# Reading a nanobody interface against a bacterial tail assembly chaperone

Target, the tail assembly chaperone: MTGPVYLTIGGKERKLRYDINAAADMEELMGGKSLLYVLSNPMAAGFSAIRILLWGGLKQAEKGLTLQRVGLMMQEYMESGGSVESLAAKIGDAVRKSKIMGEETTEETVESGDLGNGQ

Starting nanobody (VHH): QVQLVETGGGLVQAGGSLRLSCAASGNISSIDIMGWYRQAPGKQRELVAAILRNGKSTYADSVQGRFTISRDNAKNAVYLQMNSLTPEDTAVYFCNAKRLSGSSFFGGNGYWGQGTQVTVSS

Co-folded model of the target and the binder:
């Protein structure tokens, strides 16, 4: 479940993986909004958000990667037959597998919220 | 398929409180995020609050500090406690459940309830 996701983009197969530093960097670029907020708010899911999320997932393996270069990679990806939907699917898979939002637990269902934590 | 049923809406005076409930049934083991959204007349549906299975949550700025989302994983239910209500909170409130995987999860991918009306009178 924690294995990397791979995406062919920008001329080669690239690892897409999130760590805590990537999550923090992405949140700063999104105006301080939490990753959960962005993933839950369809009004936040435009080209800017997708580029930031793709950048955050690629930069662990691609030192010096810029948002502008990621945008060019996205353009080439779509011109070669890719879609925004397929990029979003890869991002979602990678976020889930990286467990950067603290979902790694397999805990049983427990009443949470009011009575001692909704996890 | 997942079915969501909202309850708890109604008419309340400004300054009052309401508690919304959303019960999920069906193939629910794959659901990662549950949340509440609202749509006022003439406006787009907007996020109110969302919660992960582990209890981590987020809120829209307009409700931060007044609303609390909580989750009962054993009952597959999510709740929204709404305090200090104002007329601007008047809307149809929708429960949503989605998984973090595959297809375009950003665009509201997932399951929706039919909604429950909340009306806050001045």
């Amino acid at each position: 479940m924690t294995g990397p996701v791979y995406l062919t983009i920008g001329g080669k197969e690239r690892k897409l993986r999130y760590d805590i530093n990537a999550a923090a960097d992405m949140e700063e670029l999104m105006g301080g909004k939490s990753l959960l907020y962005v993933l839950s708010n369809p009004m936040a899911a435009g080209f800017s958000a997708i580029r930031i999320l793709l950048w955050g997932g690629l930069k662990q393996a691609e030192k010096g990667l810029t948002l502008q270069r990621v945008g060019l990679m996205m353009q080439e990806y779509m011109e070669s037959g890719g879609s925004v939907e397929s990029l979003a699917a890869k991002i979602g898979d990678a976020v889930r597998k990286s467990k950067i939002m603290g979902e790694e637990t397999t805990e049983e269902t427990v009443e949470s919220g009011d009575l001692g934590n909704g996890q | 398929q997942v079915q969501l049923v909202e309850t708890g809406g109604g008419l309340v005076q400004a300054g009052g409180s309401l508690r919304l409930s959303c019960a999920a049934s069906g193939n629910i083991s794959s659901i990662d995020i549950m949340g509440w959204y609202r749509q006022a007349p003439g406006k787009q549906r907007e996020l109110v609050a969302a919660i992960l299975r582990n209890g981590k949550s987020t809120y829209a700025d307009s409700v931060q500090g007044r609303f609390t989302i909580s989750r009962d994983n054993a009952k597959n239910a999510v709740y929204l406690q709404m305090n200090s209500l104002t007329p601007e909170d008047t809307a149809v409130y929708f429960c949503n459940a989605k998984r973090l995987s595959g297809s375009s999860f950003f665009g509201g991918n997932g399951y929706w309830g039919q909604g429950t009306q909340v009306t806050v009178s001045s």

Numbering runs sequentially along each chain, not by an antibody scheme. All structures and binding outcomes here are computed, not measured in a lab.

The site is mostly helical. Target L39, I50, L53, A88 and I91 form a hydrophobic patch, which the nanobody covers with F105 and F106 of CDR3. Target L36, Y37 and M101 meet CDR1, CDR2 and the framework. There are two salt bridges, from binder D32 to target R96 and from binder D61 to target K33.

Each design is compared with the baseline, meaning the best sequence up to that point.

## 1. G55->W

Predicted binding for G55->W seems level with the baseline. This CDR2 glycine only grazes N117 and G118 in the target's tail. Tryptophan lies against target T109, and the pose shifts. That polar tail is probably too flexible to reward a large ring, and G55 stays.

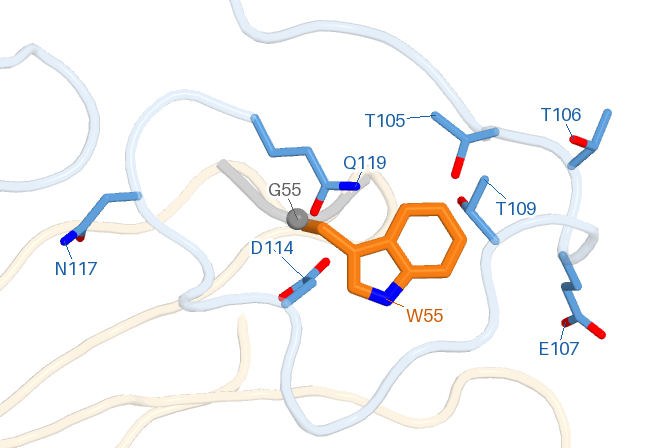
G55->W near target T109 and N117, with the old side chain gray, the new one orange and target residues blue. Each close-up shows one of several predicted models, with close polar atoms joined by dashes; a bond that most other predictions lack is treated as absent in the text.

## 2. R99->S

Versus the baseline, R99->S is predicted to bind better. In CDR3, R99 puts a positive charge close to target R96. Serine is small and neutral and hardly reaches that arginine. The pose adjusts too, but relief of charge repulsion is the likely explanation. S99 joins the baseline.

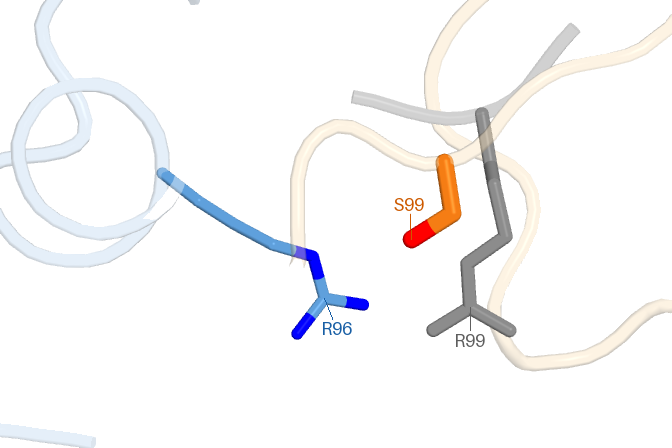
R99->S beside target R96.

## 3. F105->L

With F105->L, modelled binding is on par with the baseline. In the current pose, this CDR3 phenylalanine rests on target L39, A45, I50, L53 and A88. Leucine keeps L39 and A88, gives up the others and picks up G92. A smaller hydrophobic side chain apparently covers the patch adequately, but offers no gain, so F105 stays.

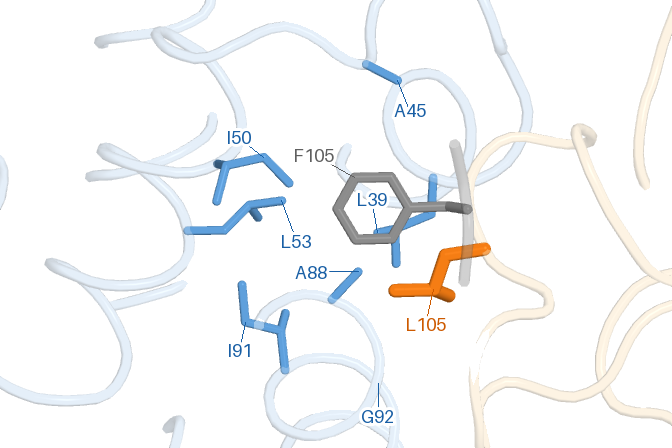
F105->L among target L39, I50, L53, A88 and G92.

## 4. F106->I

The predicted consequence of F106->I is weakened binding. This CDR3 ring sits on target A45, I50 and V84, while isoleucine exchanges V84 for A88. In the shifted pose, binder Y37 reaches target P42 and binder S99 hydrogen-bonds to R96, but binder D32 stops packing against that arginine. A short, branched side chain may fill this space less well than a flat ring. The baseline keeps F106.

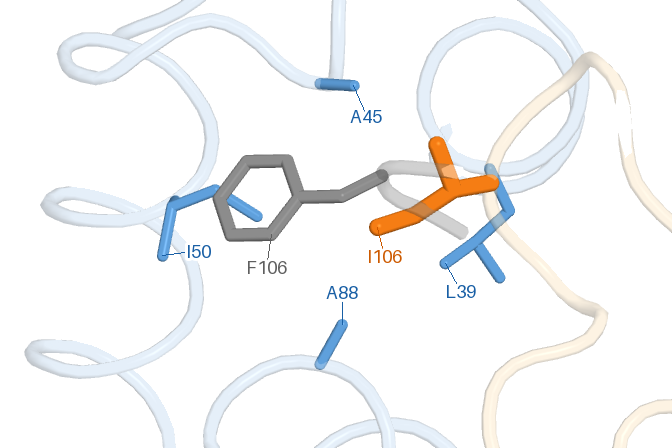
F106->I near target A45, I50 and A88, with the old binder laid onto the new pose.

## 5. T58->I

Against the target, T58->I makes for a worse predicted binder. Both residues at this CDR2 position lie against target L36 and Y37, and binder F105 even gains contact with I91, so the contacts don't explain the loss. Threonine's hydroxyl may suit a partly exposed spot better than extra hydrocarbon does. T58 stays.

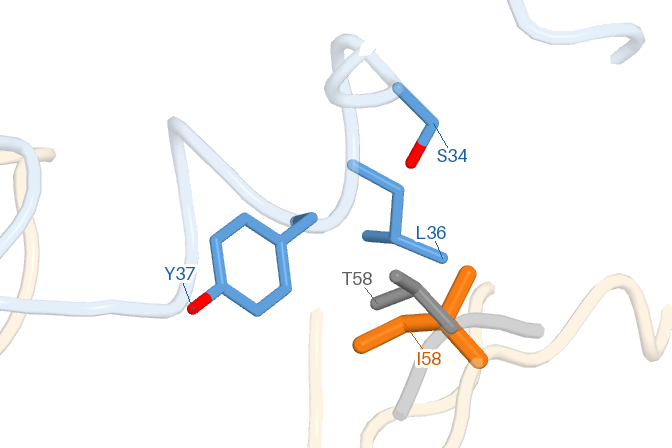
T58->I beside target S34, L36 and Y37.

## 6. F105->W

F105->W is expected to make the nanobody bind more strongly than the baseline. Tryptophan retains target L39, L53 and A88, trades A45 and I50 for I91 and G92, and hydrogen-bonds to the backbone of A88. Nearby, binder S103 settles against A89.

The indole offers a broad hydrophobic face plus an NH donor, a combination that neither phenylalanine nor leucine has. That plausibly explains the gain, and W105 is carried forward alongside S99.

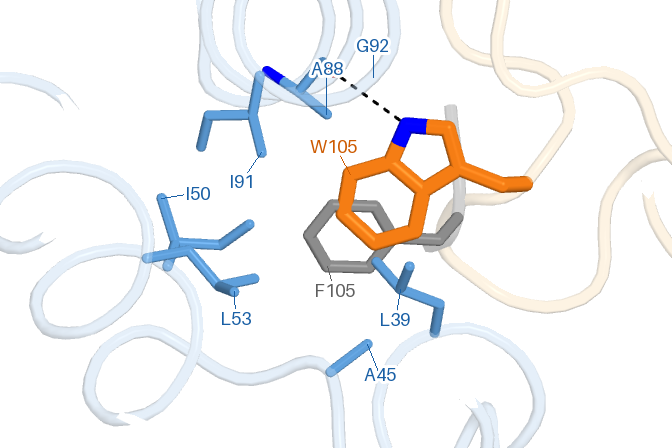
F105->W among target L39, L53, A88, I91 and G92.

## 7. S103->A

Computed binding strength for S103->A looks unchanged from the baseline. The CDR3 serine rests on target A89, whereas alanine only brushes E85 and A89. Neither the hydroxyl nor that small contact appears to contribute much. S103 is retained.

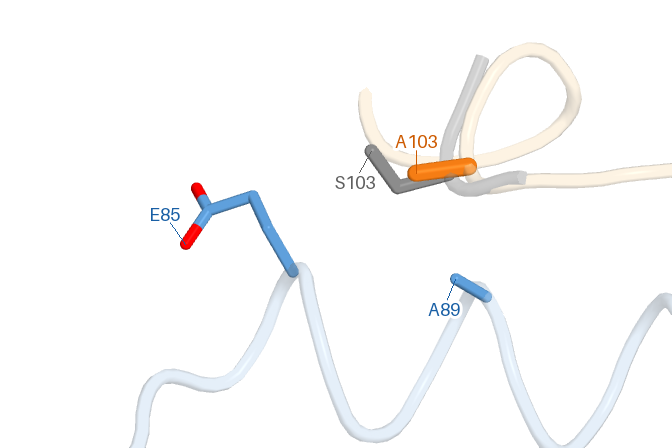
S103->A near target E85 and A89.

## 8. L52->I

Compared with the baseline, L52->I binds equally well in the prediction. Both isomers fit against target L36 and M101 from CDR2. Moving the branch point preserves those contacts, suggesting that exact shape matters little here. The baseline keeps L52.

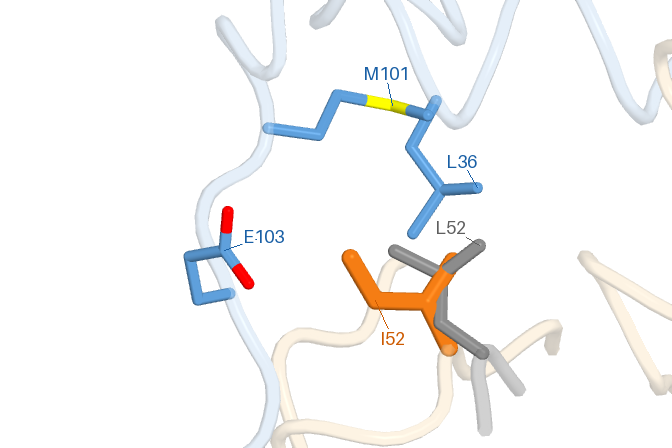
L52->I beside target L36 and M101.

## 9. D32->Q

For D32->Q, predicted binding matches the baseline. The CDR1 aspartate packs against target R96 and forms a salt bridge with it, while neutral glutamine only skims target R96 and E104. Elsewhere, binder Y37 gains packing on S40 and binder L100 loses G92.

Surface salt bridges compete with water and often bring little net benefit, which may be why this one is dispensable. D32 stays.

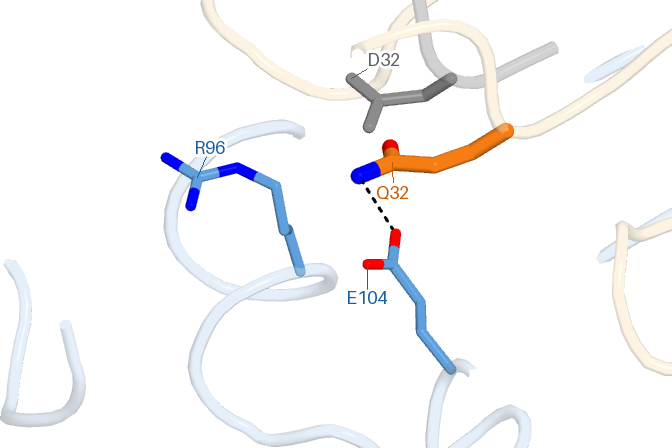
D32->Q near target R96 and E104.

## 10. G102->R

The modelled effect of G102->R is preserved binding. This CDR3 glycine hydrogen-bonds through its backbone to target D93. Arginine loses that bond and makes only glancing contact with A89. The pose moves, and binder W105 comes away from G92. The new charge finds no partner, and the contacts leave it unclear why those losses cost nothing. The glycine stays.

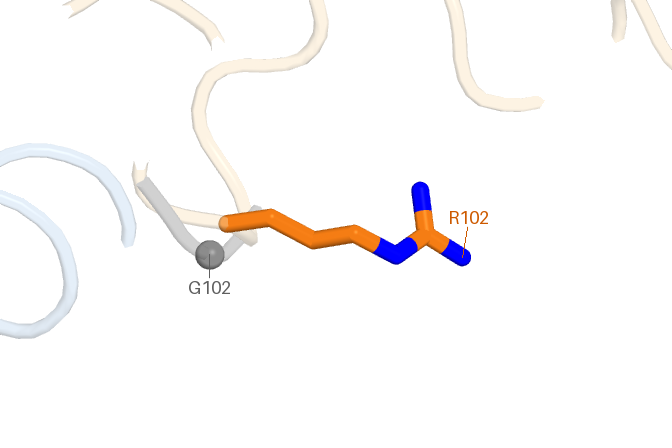
Binder G102->R, with the old binder laid onto the new pose and no target residue close enough to draw.

## 11. L52->D

L52->D makes for an equally good binder, according to the prediction. Aspartate still lies against target L36 and M101, in a shifted pose. Binder A50 now reaches L36, and binder R53 forms a backbone-to-backbone hydrogen bond with M101 as binder N54 loses its own bond there. R53 also approaches the like-charged R96.

A charge beside hydrophobic residues would usually be costly, so the neighbors may be compensating. L52 remains.

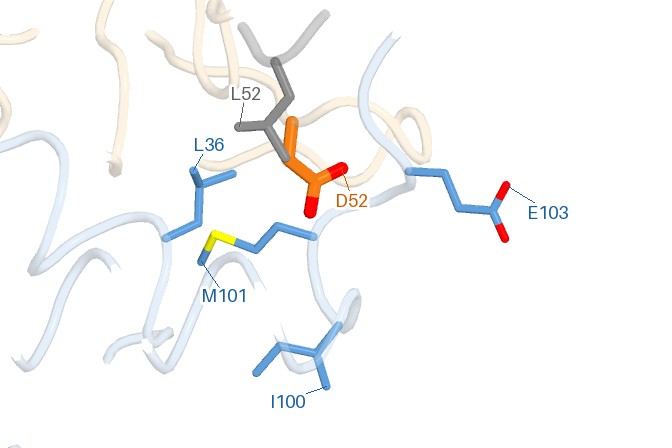
L52->D beside target L36, I100 and M101.

## 12. L100->S

L100->S is predicted to leave the nanobody binding more weakly than the baseline. This CDR3 leucine lies on target G92 and R96, and its backbone hydrogen-bonds to that of D93. Serine keeps only R96, with packing and a backbone hydrogen bond.

As the pose shifts, binder D32 loses its packing and salt bridge with R96, and W105 loses its bond to A88. New packing by W105 on R96 and by F106 on L39 and I91 evidently doesn't compensate. Leucine's bulk probably helps seat the loop on the helix, and it stays.

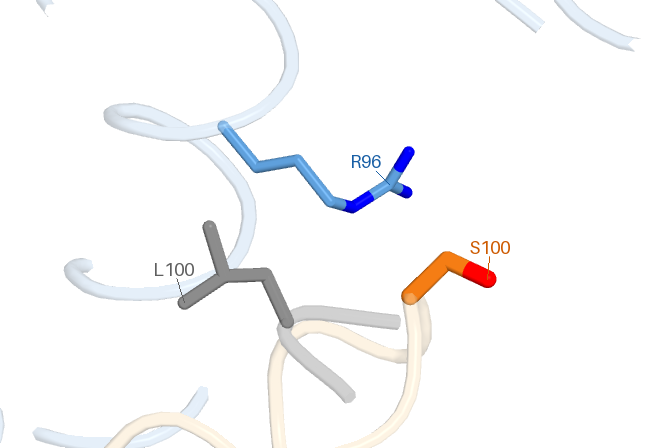
L100->S beside target R96, with the old binder laid onto the new pose.

## 13. S30->G, N54->S, K56->L and W105->I

Predicted binding for S30->G, N54->S, K56->L and W105->I together is far below the baseline. Position 30 in CDR1 grazes target R96 either way. In CDR2, S54 loses asparagine's hydrogen bonds to the backbone of target M101 and G102, while position 56 stays peripheral. In CDR3, I105 keeps L39, A88 and G92 but loses L53, I91 and the A88 hydrogen bond.

The pose shifts, bringing binder T58 to S34 and F106 to L53, while binder L100, S103 and F106 each shed a contact. The edits at 54 and 105 are plausible causes, but their shares can't be separated. None of the four is kept.

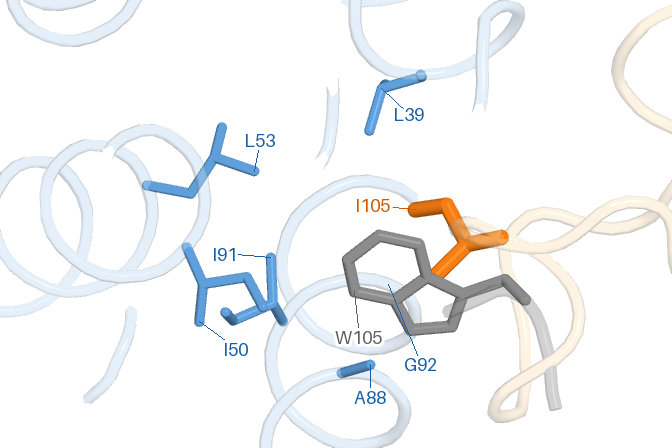
W105->I among target L39, L53, A88, I91 and G92.

## 14. Y59->H

Versus the baseline, Y59->H is computed to bind just as well. The CDR2 tyrosine only brushes target Y37, and histidine has no lasting target contact. There seems to be little to lose at this edge of the interface. Y59 stays.

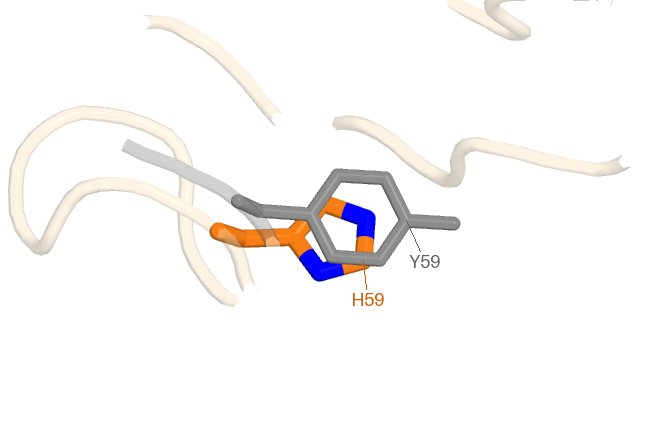
Y59->H, with no target residue close enough to draw.

## 15. K56->E

With K56->E, expected binding is on par with the baseline. Lysine and glutamate both sit at the fringe of target L36 and M101, though the pose moves. Neither forms a salt bridge with the target, which probably explains why this CDR2 position tolerates a charge reversal. K56 is retained.

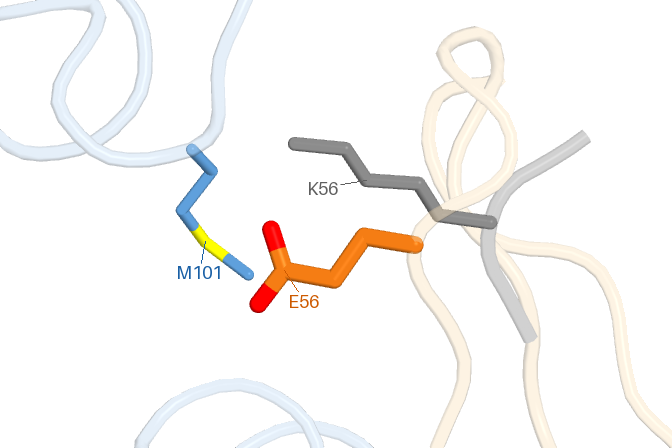
K56->E near target M101.

## 16. I33->L, S57->F, L100->V and S101->N

The predicted result of combining I33->L, S57->F, L100->V and S101->N is greatly weakened binding. In CDR1, L33 loosens the contact isoleucine had with target L36. In CDR2, F57 reaches G113 in the target's tail. In CDR3, V100 keeps R96 but loses G92 and the D93 backbone bond, and N101 loses serine's faint contacts.

Both salt bridges disappear in the shifted pose, although binder N54, K56 and F106 find new contacts. Shortening position 100 echoes design 12, but no single edit can be blamed. The baseline is unchanged.

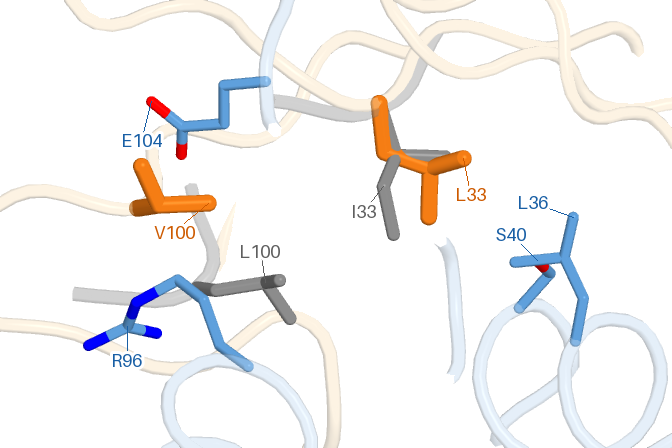
L100->V and I33->L near target L36, S40 and R96, with the old binder laid onto the new pose.

## 17. L52->I, S104->E, G107->T and N109->G

Together, L52->I, S104->E, G107->T and N109->G make for a better predicted binder. I52 keeps target L36 and M101, as it did in design 8, where it was neutral alone. In CDR3, positions 104 and 109 have no lasting target contact before or after, and T107 grazes E85 where glycine grazed P42 and A45.

Meanwhile, binder L100 gains target L39, and S103 moves from A89 to E85. The edits may help indirectly by reshaping CDR3, though the contacts single none of them out. All four are carried forward.

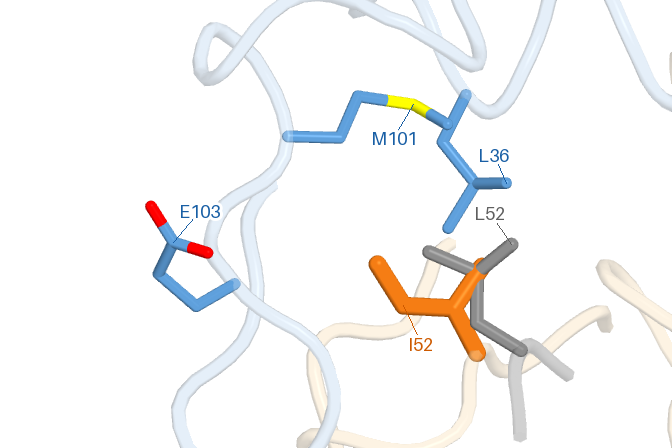
L52->I beside target L36, M101 and E103.

## The resulting nanobody

Design 17 is the best overall, carrying L52->I, R99->S, S104->E, F105->W, G107->T and N109->G. It is predicted to bind far better than the start, and its interface is modelled with confidence.

Final sequence: QVQLVETGGGLVQAGGSLRLSCAASGNISSIDIMGWYRQAPGKQRELVAAIIRNGKSTYADSVQGRFTISRDNAKNAVYLQMNSLTPEDTAVYFCNAKSLSGSEWFTGGGYWGQGTQVTVSS

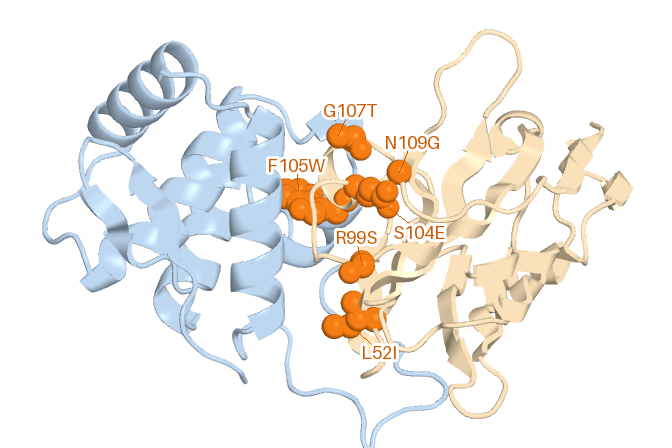
The whole final complex, with the target pale blue, the binder pale orange and side chains that differ from the start shown as orange spheres.

## What this target wants

The predictions favor large hydrophobic side chains at three CDR3 positions. Tryptophan at 105 covers target L39, A88, I91 and G92 and hydrogen-bonds to the A88 backbone. Phenylalanine at 106 covers I50, V84 and A88, and leucine at 100 spans L39, G92, V95 and R96. Position 99 does better with small, neutral serine than with arginine beside target R96.

Around target L36, Y37 and M101, the favored design retains binder I33, N54 and T58, although only T58 was changed on its own. Framework Y37, L47 and D61 add contacts whose importance is untested. Binder positions 32, 52, 55, 56, 59, 102 and 103 tolerate the single edits tried, without gaining from them.

The predictions argue against a positive charge at 99, a smaller side chain at 100 or 106, and isoleucine at 58. Added bulk aimed at the target's tail shows no predicted benefit.